# Side-chain substitutions in a nanobody against a NADAR domain protein

An arginine on a helix marks the site studied here on a NADAR domain-containing protein from the Terrabacteria group. Its long side chain offers both a packing surface and a charged tip. Structures and outcomes were computed rather than measured, so every statement about binding is a prediction from a modelled interface.

Target sequence: MSGSVGEPRSVEEVRALEERGHHLKYVYFWGHQPGPGGQACLSQWWESPFTVDDVTFRTAEHWMMAQKARLFGDEEAFTRILAAPHPKAAKDLGQKVRGFDEATWVDHRFEIVTAGNVAKFGQDSTLREYLLGTGSRVLVEASPRDRIWGIGLAADDDRAASPSQWLGLNLLGFALMEARGRLAAAAT

Starting nanobody: QVQLVESGGGLVQAGGSLRLSCAASGRTFIILSMGWFRQAPGKERESVAAISTIDNRAHYADSVKGRFTISRDNSKNTVYLQMNSLKPEDTAVYYCAAGVAFSGLREEKYHYWGQGTQVTVSS

Computed backbone of the complex, before any changes:
């Protein structure tokens, strides 16, 4: 029953659906360590290389930071990010991208992350099957620290079960849901 | 900093097809969108199709959906417009454009423009 009315794209839309009596189902994810549930693959830090325009990105984090460098014209940062040995290094380099403008980043970040996840989940059949298998569930990054990409709460915090109490935007969750929709449409 | 060169225009009978090409050169690293626009005699320039250089998502004006296809060759910095089932009302000068943002069909977000190539569709 959850998600039977068009999938929500924001915390406000999630709350509105619940206020109208829809019972939504959720997948909470945090961290990139492999585990029996499989949801760790939803992390931007999950190691699953993918290729776009003949450039290979080790993780969705490398992708996001490289596109940030491209958006602001910082070719040196772009090159260094592609060579970063792990996603933490890519993130640190992305924080130093020259010419950064927050308003511009805010306007582009959601589509950048969505596009990377379409490639990541589209190019690996196991990942694609996992993401499509989440159906219409609301995907929730239960990060206690990230209020942009996650909800600012760990999954075991009682408030995480109530979208009205979330402390973050959950942009990664919604970007993954958008990628899920695009991949489902491409499969026919 | 960015140069765009169109080719492939010409005269074609109604119902026919043409393929336009647009090659980008210069500082192409900063290009995030490429698109095709057209201007018929006595009319304002209008959007036709656009493609993102990030994920190759395409956008089309309603008047050309199902007939025109935009595509990109990532190795050549080239965008194409395949125009099928051409109609006399498709007659226009076609311009290639490039933007440094996610521009879609929004003409004001395109910063670099080609010289244009004429497409004439006879009845």

Numbering is sequential along each chain, and all substitutions are in the binder. Initially, binder Phe29 and Ile31 in CDR1 hydrogen-bonded through their backbones to that arginine, target Arg70. In CDR2, Asp55 and Arg57 formed salt bridges with target Arg182 and Glu111, respectively, while Phe102 in CDR3 lay against target His108, Glu111 and Ile112.

## Trial 1

Arg27Phe + Phe29Met + Phe102Tyr gave a far poorer predicted binder than the starting design, which remained the running best. Binder Arg27 had hydrogen-bonded to the backbone of target Gly73, which a phenylalanine side chain cannot do. The variant could not be placed reliably, leaving the individual effects unknown.

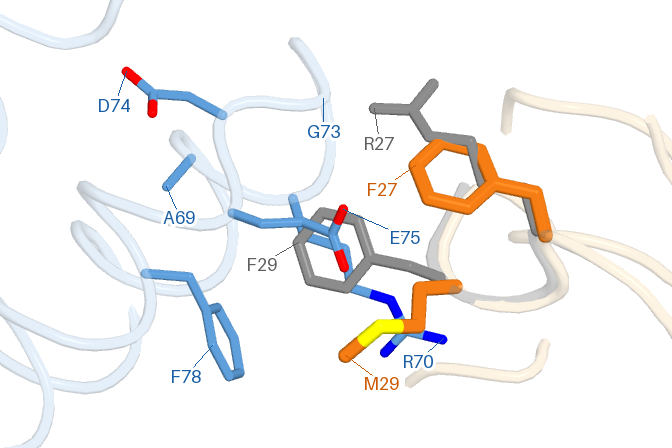
Phe29Met and Arg27Phe, overlaid on the earlier pose near target Arg70, Gly73 and Phe78, with old side chains gray, new ones orange and target residues blue. Only one of the repeated predictions is pictured each time, with dashes for its possible hydrogen bonds; the description keeps to bonds found in a majority of the models.

## Trial 2

With Phe29Val + Asp55Asn + Ala101Gly, predicted affinity decreased sharply, and the set was dropped. No dependable binding mode emerged. Valine shortened a side chain that had spanned target Arg70, Gly73, Asp74, Glu75 and Phe78, and asparagine removed the charge facing target Arg182. Either could have mattered.

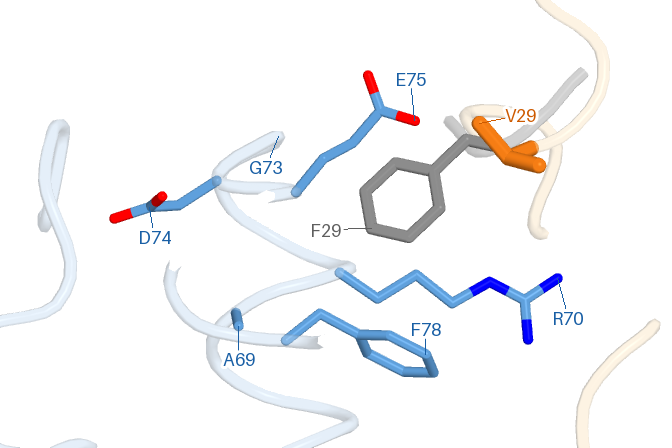
Phe29Val, overlaid on the earlier pose beside target Arg70, Glu75 and Phe78.

## Trial 3

Ile30Asn + Phe102Ile was predicted to improve binding and became the running best. Binder Ile102 kept the backbone hydrogen bond to target His108 and the packing against His108 and Glu111, but no longer reached Ile112. Asn30 in CDR1 only grazed the target. Binder Thr53 gained a backbone hydrogen bond to target Arg70, while Arg57 lost its salt bridge. These contacts do not clearly explain the gain.

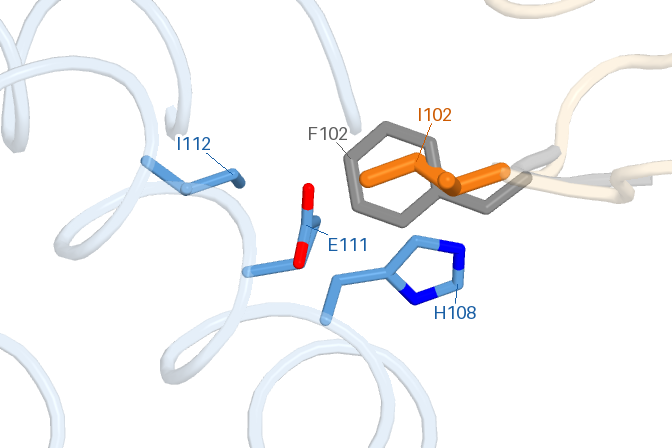
Phe102Ile beside target His108, Glu111 and Ile112.

## Trial 4

Ala101Gly alone increased predicted affinity and was carried forward. This CDR3 alanine had brushed target His108, and glycine lightly touched both His108 and Leu71. With so little change in contact, one possible explanation is that the extra backbone freedom let the loop settle more comfortably.

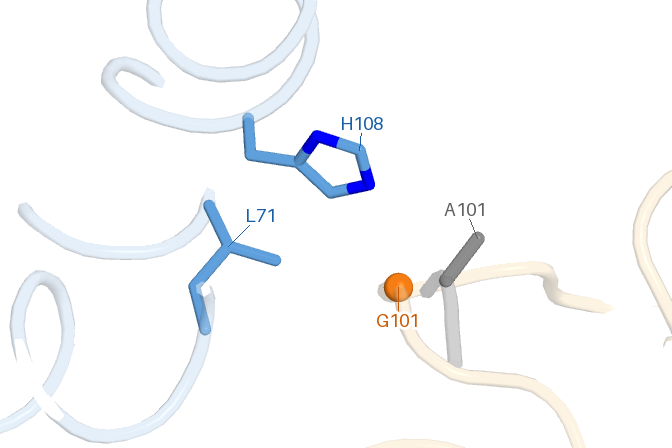
Ala101Gly near target Leu71 and His108.

## Trial 5

Predicted affinity was much lower for Ile31Arg + Arg57Tyr + Ile102Gln, so the running best stood. The nanobody adopted a different pose. Binder Arg31 lay against target Leu71 and His108 without the backbone bond to Arg70, and Tyr57 still packed against target Arg182. Binder Gln102 left target His108 for Arg9 and Phe110. These new contacts apparently did not replace the lost anchors.

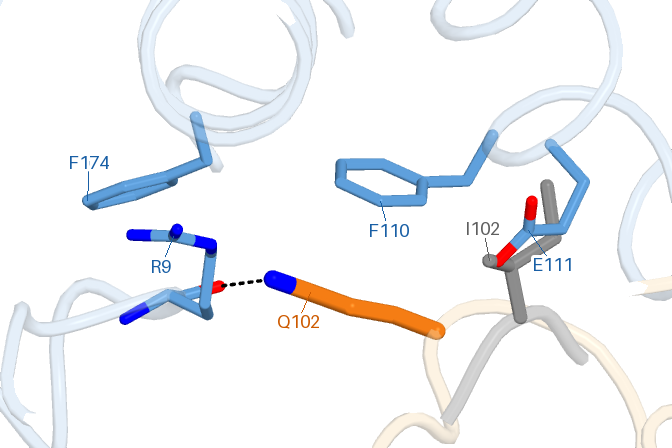
Ile102Gln near target Arg9, Phe110 and Glu111, with the old binder overlaid on the new pose.

## Trial 6

Phe29Tyr produced a poorer predicted binder and was not kept. The tyrosine preserved the backbone bond to target Arg70 and most of the packing, but lost contact with target Asp74. Its hydroxyl gained no hydrogen bond, suggesting that it disturbed a close fit without compensation.

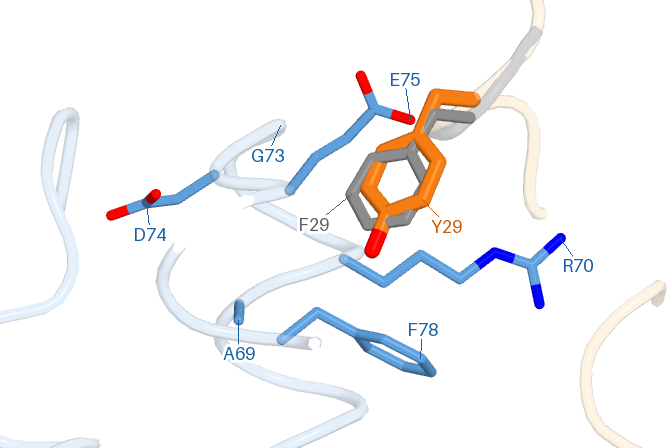
Phe29Tyr among target Arg70, Asp74, Glu75 and Phe78.

## Trial 7

Predicted affinity increased with Thr53Met + Arg57Leu + Gly104Lys, making this the running best. In CDR3, Lys104 formed a salt bridge with target Glu111 where glycine had made no lasting contact. In CDR2, Leu57 removed a positive charge beside target Arg182, and binder Asp55 regained its salt bridge to that residue. Binder Met53 gave up the threonine's hydrogen bond to target Arg70, and Ile54 lost contact with target Gln67. Better charge matching plausibly outweighed these losses, although no substitution was tested alone.

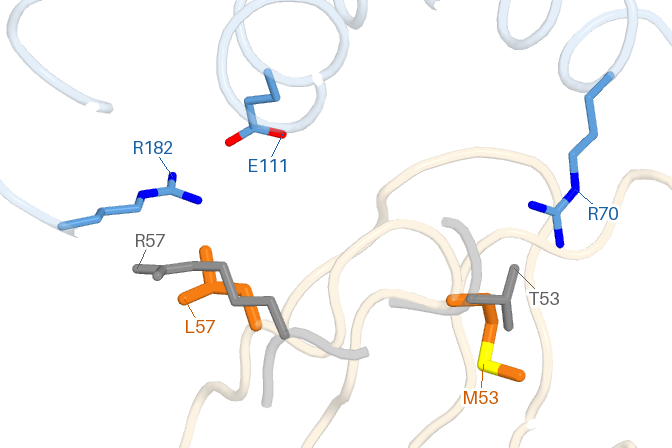
Thr53Met and Arg57Leu with target Arg70, Glu111 and Arg182.

## Trial 8

Asn30His + Ile102Asn was predicted to impair binding severely and was discarded. Binder His30 remained peripheral. Asn102 kept the backbone bond to target His108 and hydrogen-bonded to Glu111, but lost the isoleucine's packing. Binder Ile54 also lost contact with target Trp63 and Ala115, as did Asp55 with Ala115. The added polar bond may have been a poor exchange for nonpolar contact.

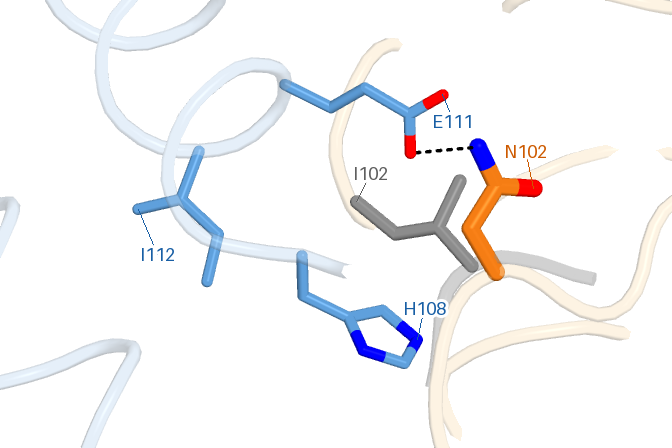
Ile102Asn beside target His108, Glu111 and Ile112.

## Trial 9

Phe29Leu lowered predicted affinity, leaving the running best unchanged. Like tyrosine, leucine kept the backbone bond to target Arg70 but lost Asp74. Binder Ile54 also came away from target Ile112 and Ala115. Hydrophobicity alone therefore seemed insufficient at position 29, where the shape of the phenyl ring may help seat the nanobody.

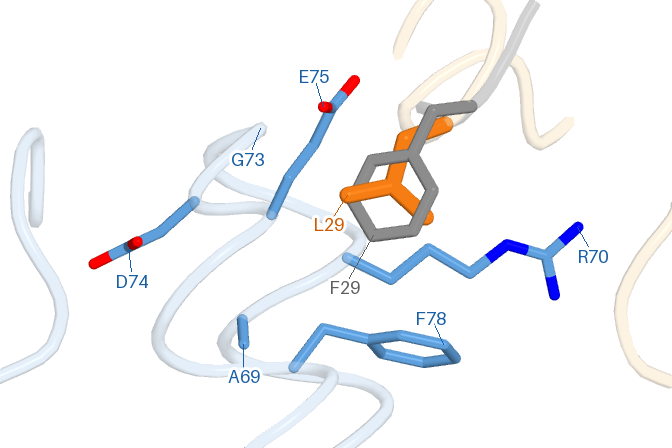
Phe29Leu among target Arg70, Asp74, Glu75 and Phe78.

## Trial 10

Ile31Leu + Gly101Ala + Ile102Tyr yielded a much poorer predicted binder and was set aside. Its placement was too uncertain to assign contacts. The set reversed the favorable substitution of trial 4 and altered both binder residues whose backbones had bonded to target Arg70 from position 31 and His108 from position 102.

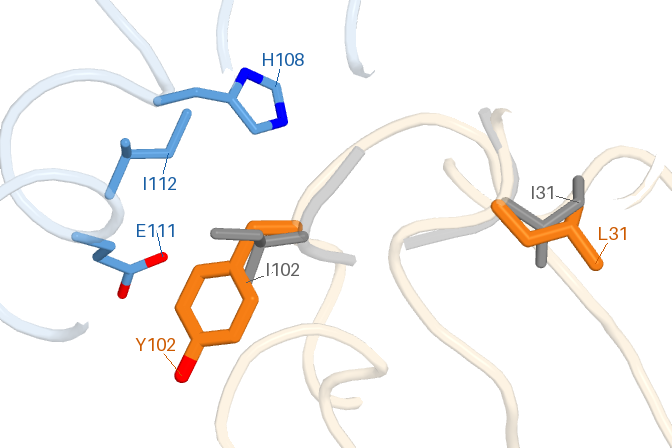
Ile102Tyr and Ile31Leu, overlaid on the earlier pose with target His108, Glu111 and Ile112.

## Trial 11

Asp55Val caused a large decrease in predicted affinity and was not retained. Valine still packed against target Ala115 but could not form the salt bridge with Arg182. Binder Ile54 lost its Ala115 contact, while Asn30 gained packing against target Gly73. This single substitution suggests that the charge pair was important to CDR2.

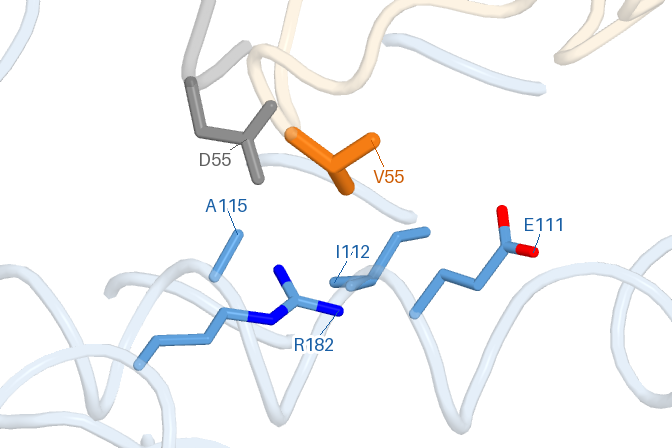
Asp55Val near target Ala115 and Arg182.

## Trial 12

For Phe29Met + Asn30Trp + Ile54Met, predicted affinity was far lower, and the running best held. Binder Met29 kept its backbone bond to target Arg70 but packed only against Phe78. Trp30 took over the contacts with target Arg70, Gly73, Asp74 and Glu75, while Met54 matched the isoleucine's contacts with target Trp63, Ile112 and Ala115. Covering the same residues with other side chains apparently did not reproduce the fit.

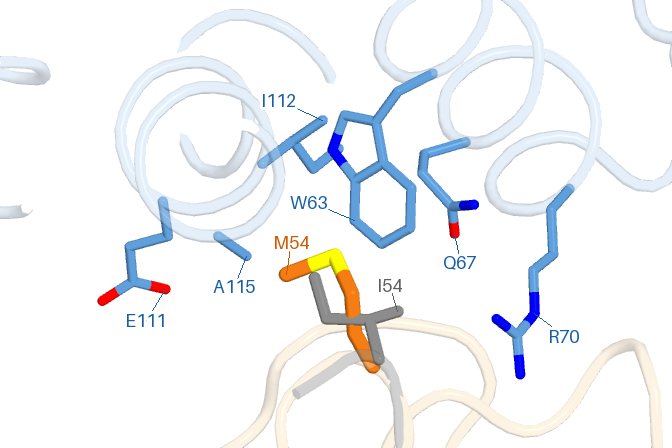
Ile54Met near target Trp63, Ile112 and Ala115.

## Trial 13

Ile31Arg + Ile102Tyr was predicted to impair binding greatly and was dropped. No convincing pose was found. Arginine introduced a positive charge near target Arg70, and tyrosine added bulk where isoleucine had met target His108 and Glu111. Their effects could not be separated.

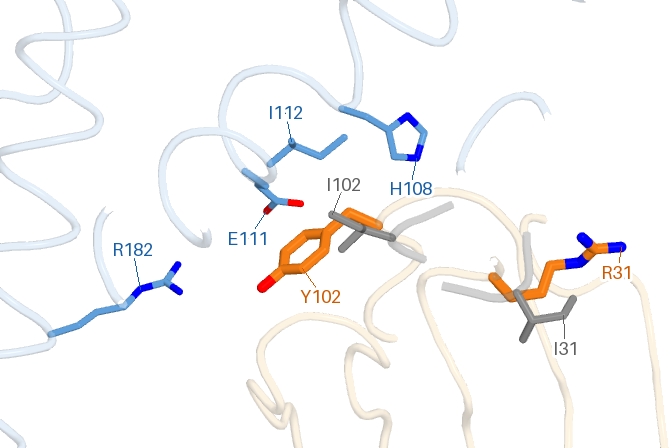
Ile102Tyr and Ile31Arg, overlaid on the earlier pose with target His108, Glu111 and Arg182.

## Trial 14

Phe29Asp + Asn30Thr + Leu57Tyr made a far poorer predicted binder, which was not carried forward. Its position on the target was unresolved. Binder residues 30 and 57 had made only glancing contacts, so a plausible cause was replacing the phenyl ring with a carboxylate near target Asp74 and Glu75.

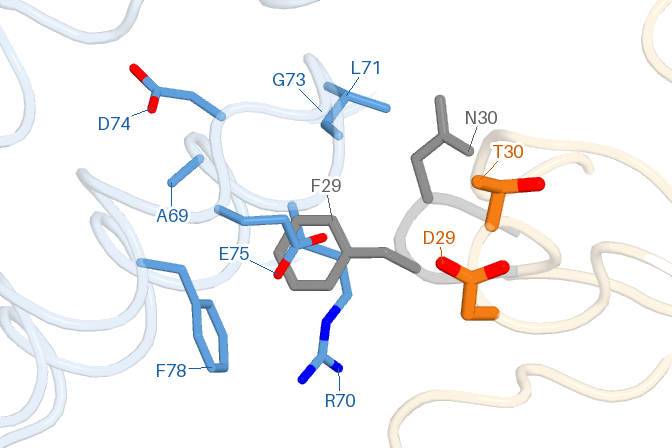
Phe29Asp and Asn30Thr near target Arg70, Asp74, Glu75 and Phe78.

## Trial 15

Predicted affinity decreased steeply with Asn30Gln + Ile31Asp, and the running best was kept. The model gave no trustworthy arrangement. Binder Ile31 had bonded to target Arg70 through its backbone, so its side chain may have served to position CDR1, a role that aspartate might fill poorly.

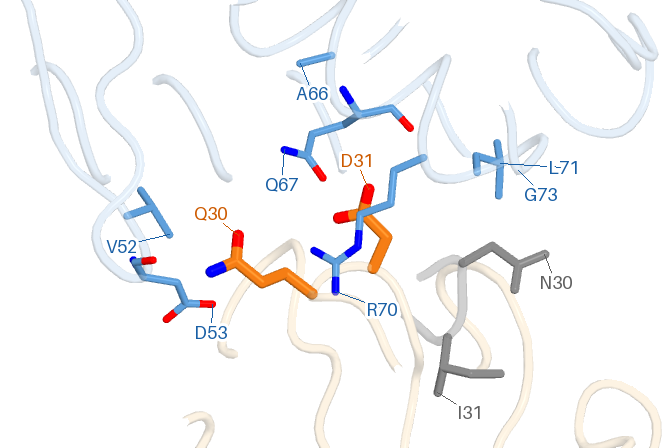
Ile31Asp and Asn30Gln, overlaid on the earlier pose near target Gln67, Arg70 and Leu71.

## The resulting design and what the target favors

The overall best came from trial 7 and carried Ile30Asn + Thr53Met + Arg57Leu + Ala101Gly + Phe102Ile + Gly104Lys. It was a far better predicted binder than the start, with a confidently modelled interface.

Final nanobody: QVQLVESGGGLVQAGGSLRLSCAASGRTFNILSMGWFRQAPGKERESVAAISMIDNLAHYADSVKGRFTISRDNSKNTVYLQMNSLKPEDTAVYYCAAGVGISKLREEKYHYWGQGTQVTVSS

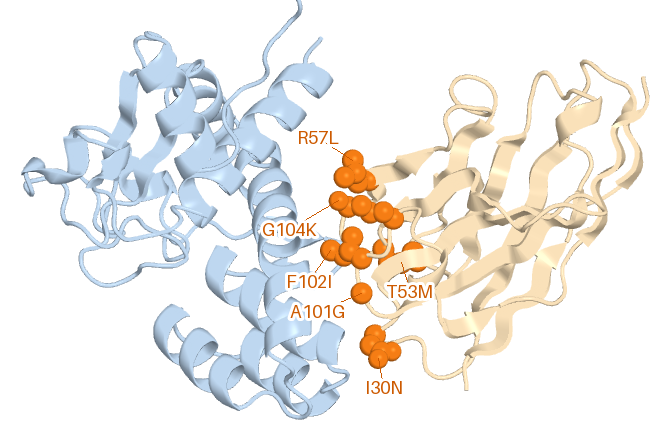
The whole final complex, with the target pale blue, the binder pale orange and side chains that differ from the start as orange spheres.

The predictions favor a CDR1 that holds target Arg70 through the backbones of Phe29 and Ile31, with Leu32 packed against target Arg70 and Leu71. Phenylalanine outperformed both tyrosine and leucine at position 29. In CDR2, they favor nonpolar Ile54 against target Trp63, Ile112 and Ala115, and acidic Asp55 opposite target Arg182. In CDR3, they favor glycine at 101, a compact hydrophobic residue at 102 against target His108, and lysine at 104 facing target Glu111, although only the glycine was tested alone. Framework Arg72 supplied a further salt bridge to target Asp53.

The predictions argue against replacing binder Phe29 or removing the charge at 55. Less certainly, because these changes came only in combinations, they disfavor a positive charge beside target Arg182, replacement of binder Ile31, and tyrosine or polar amides at binder position 102.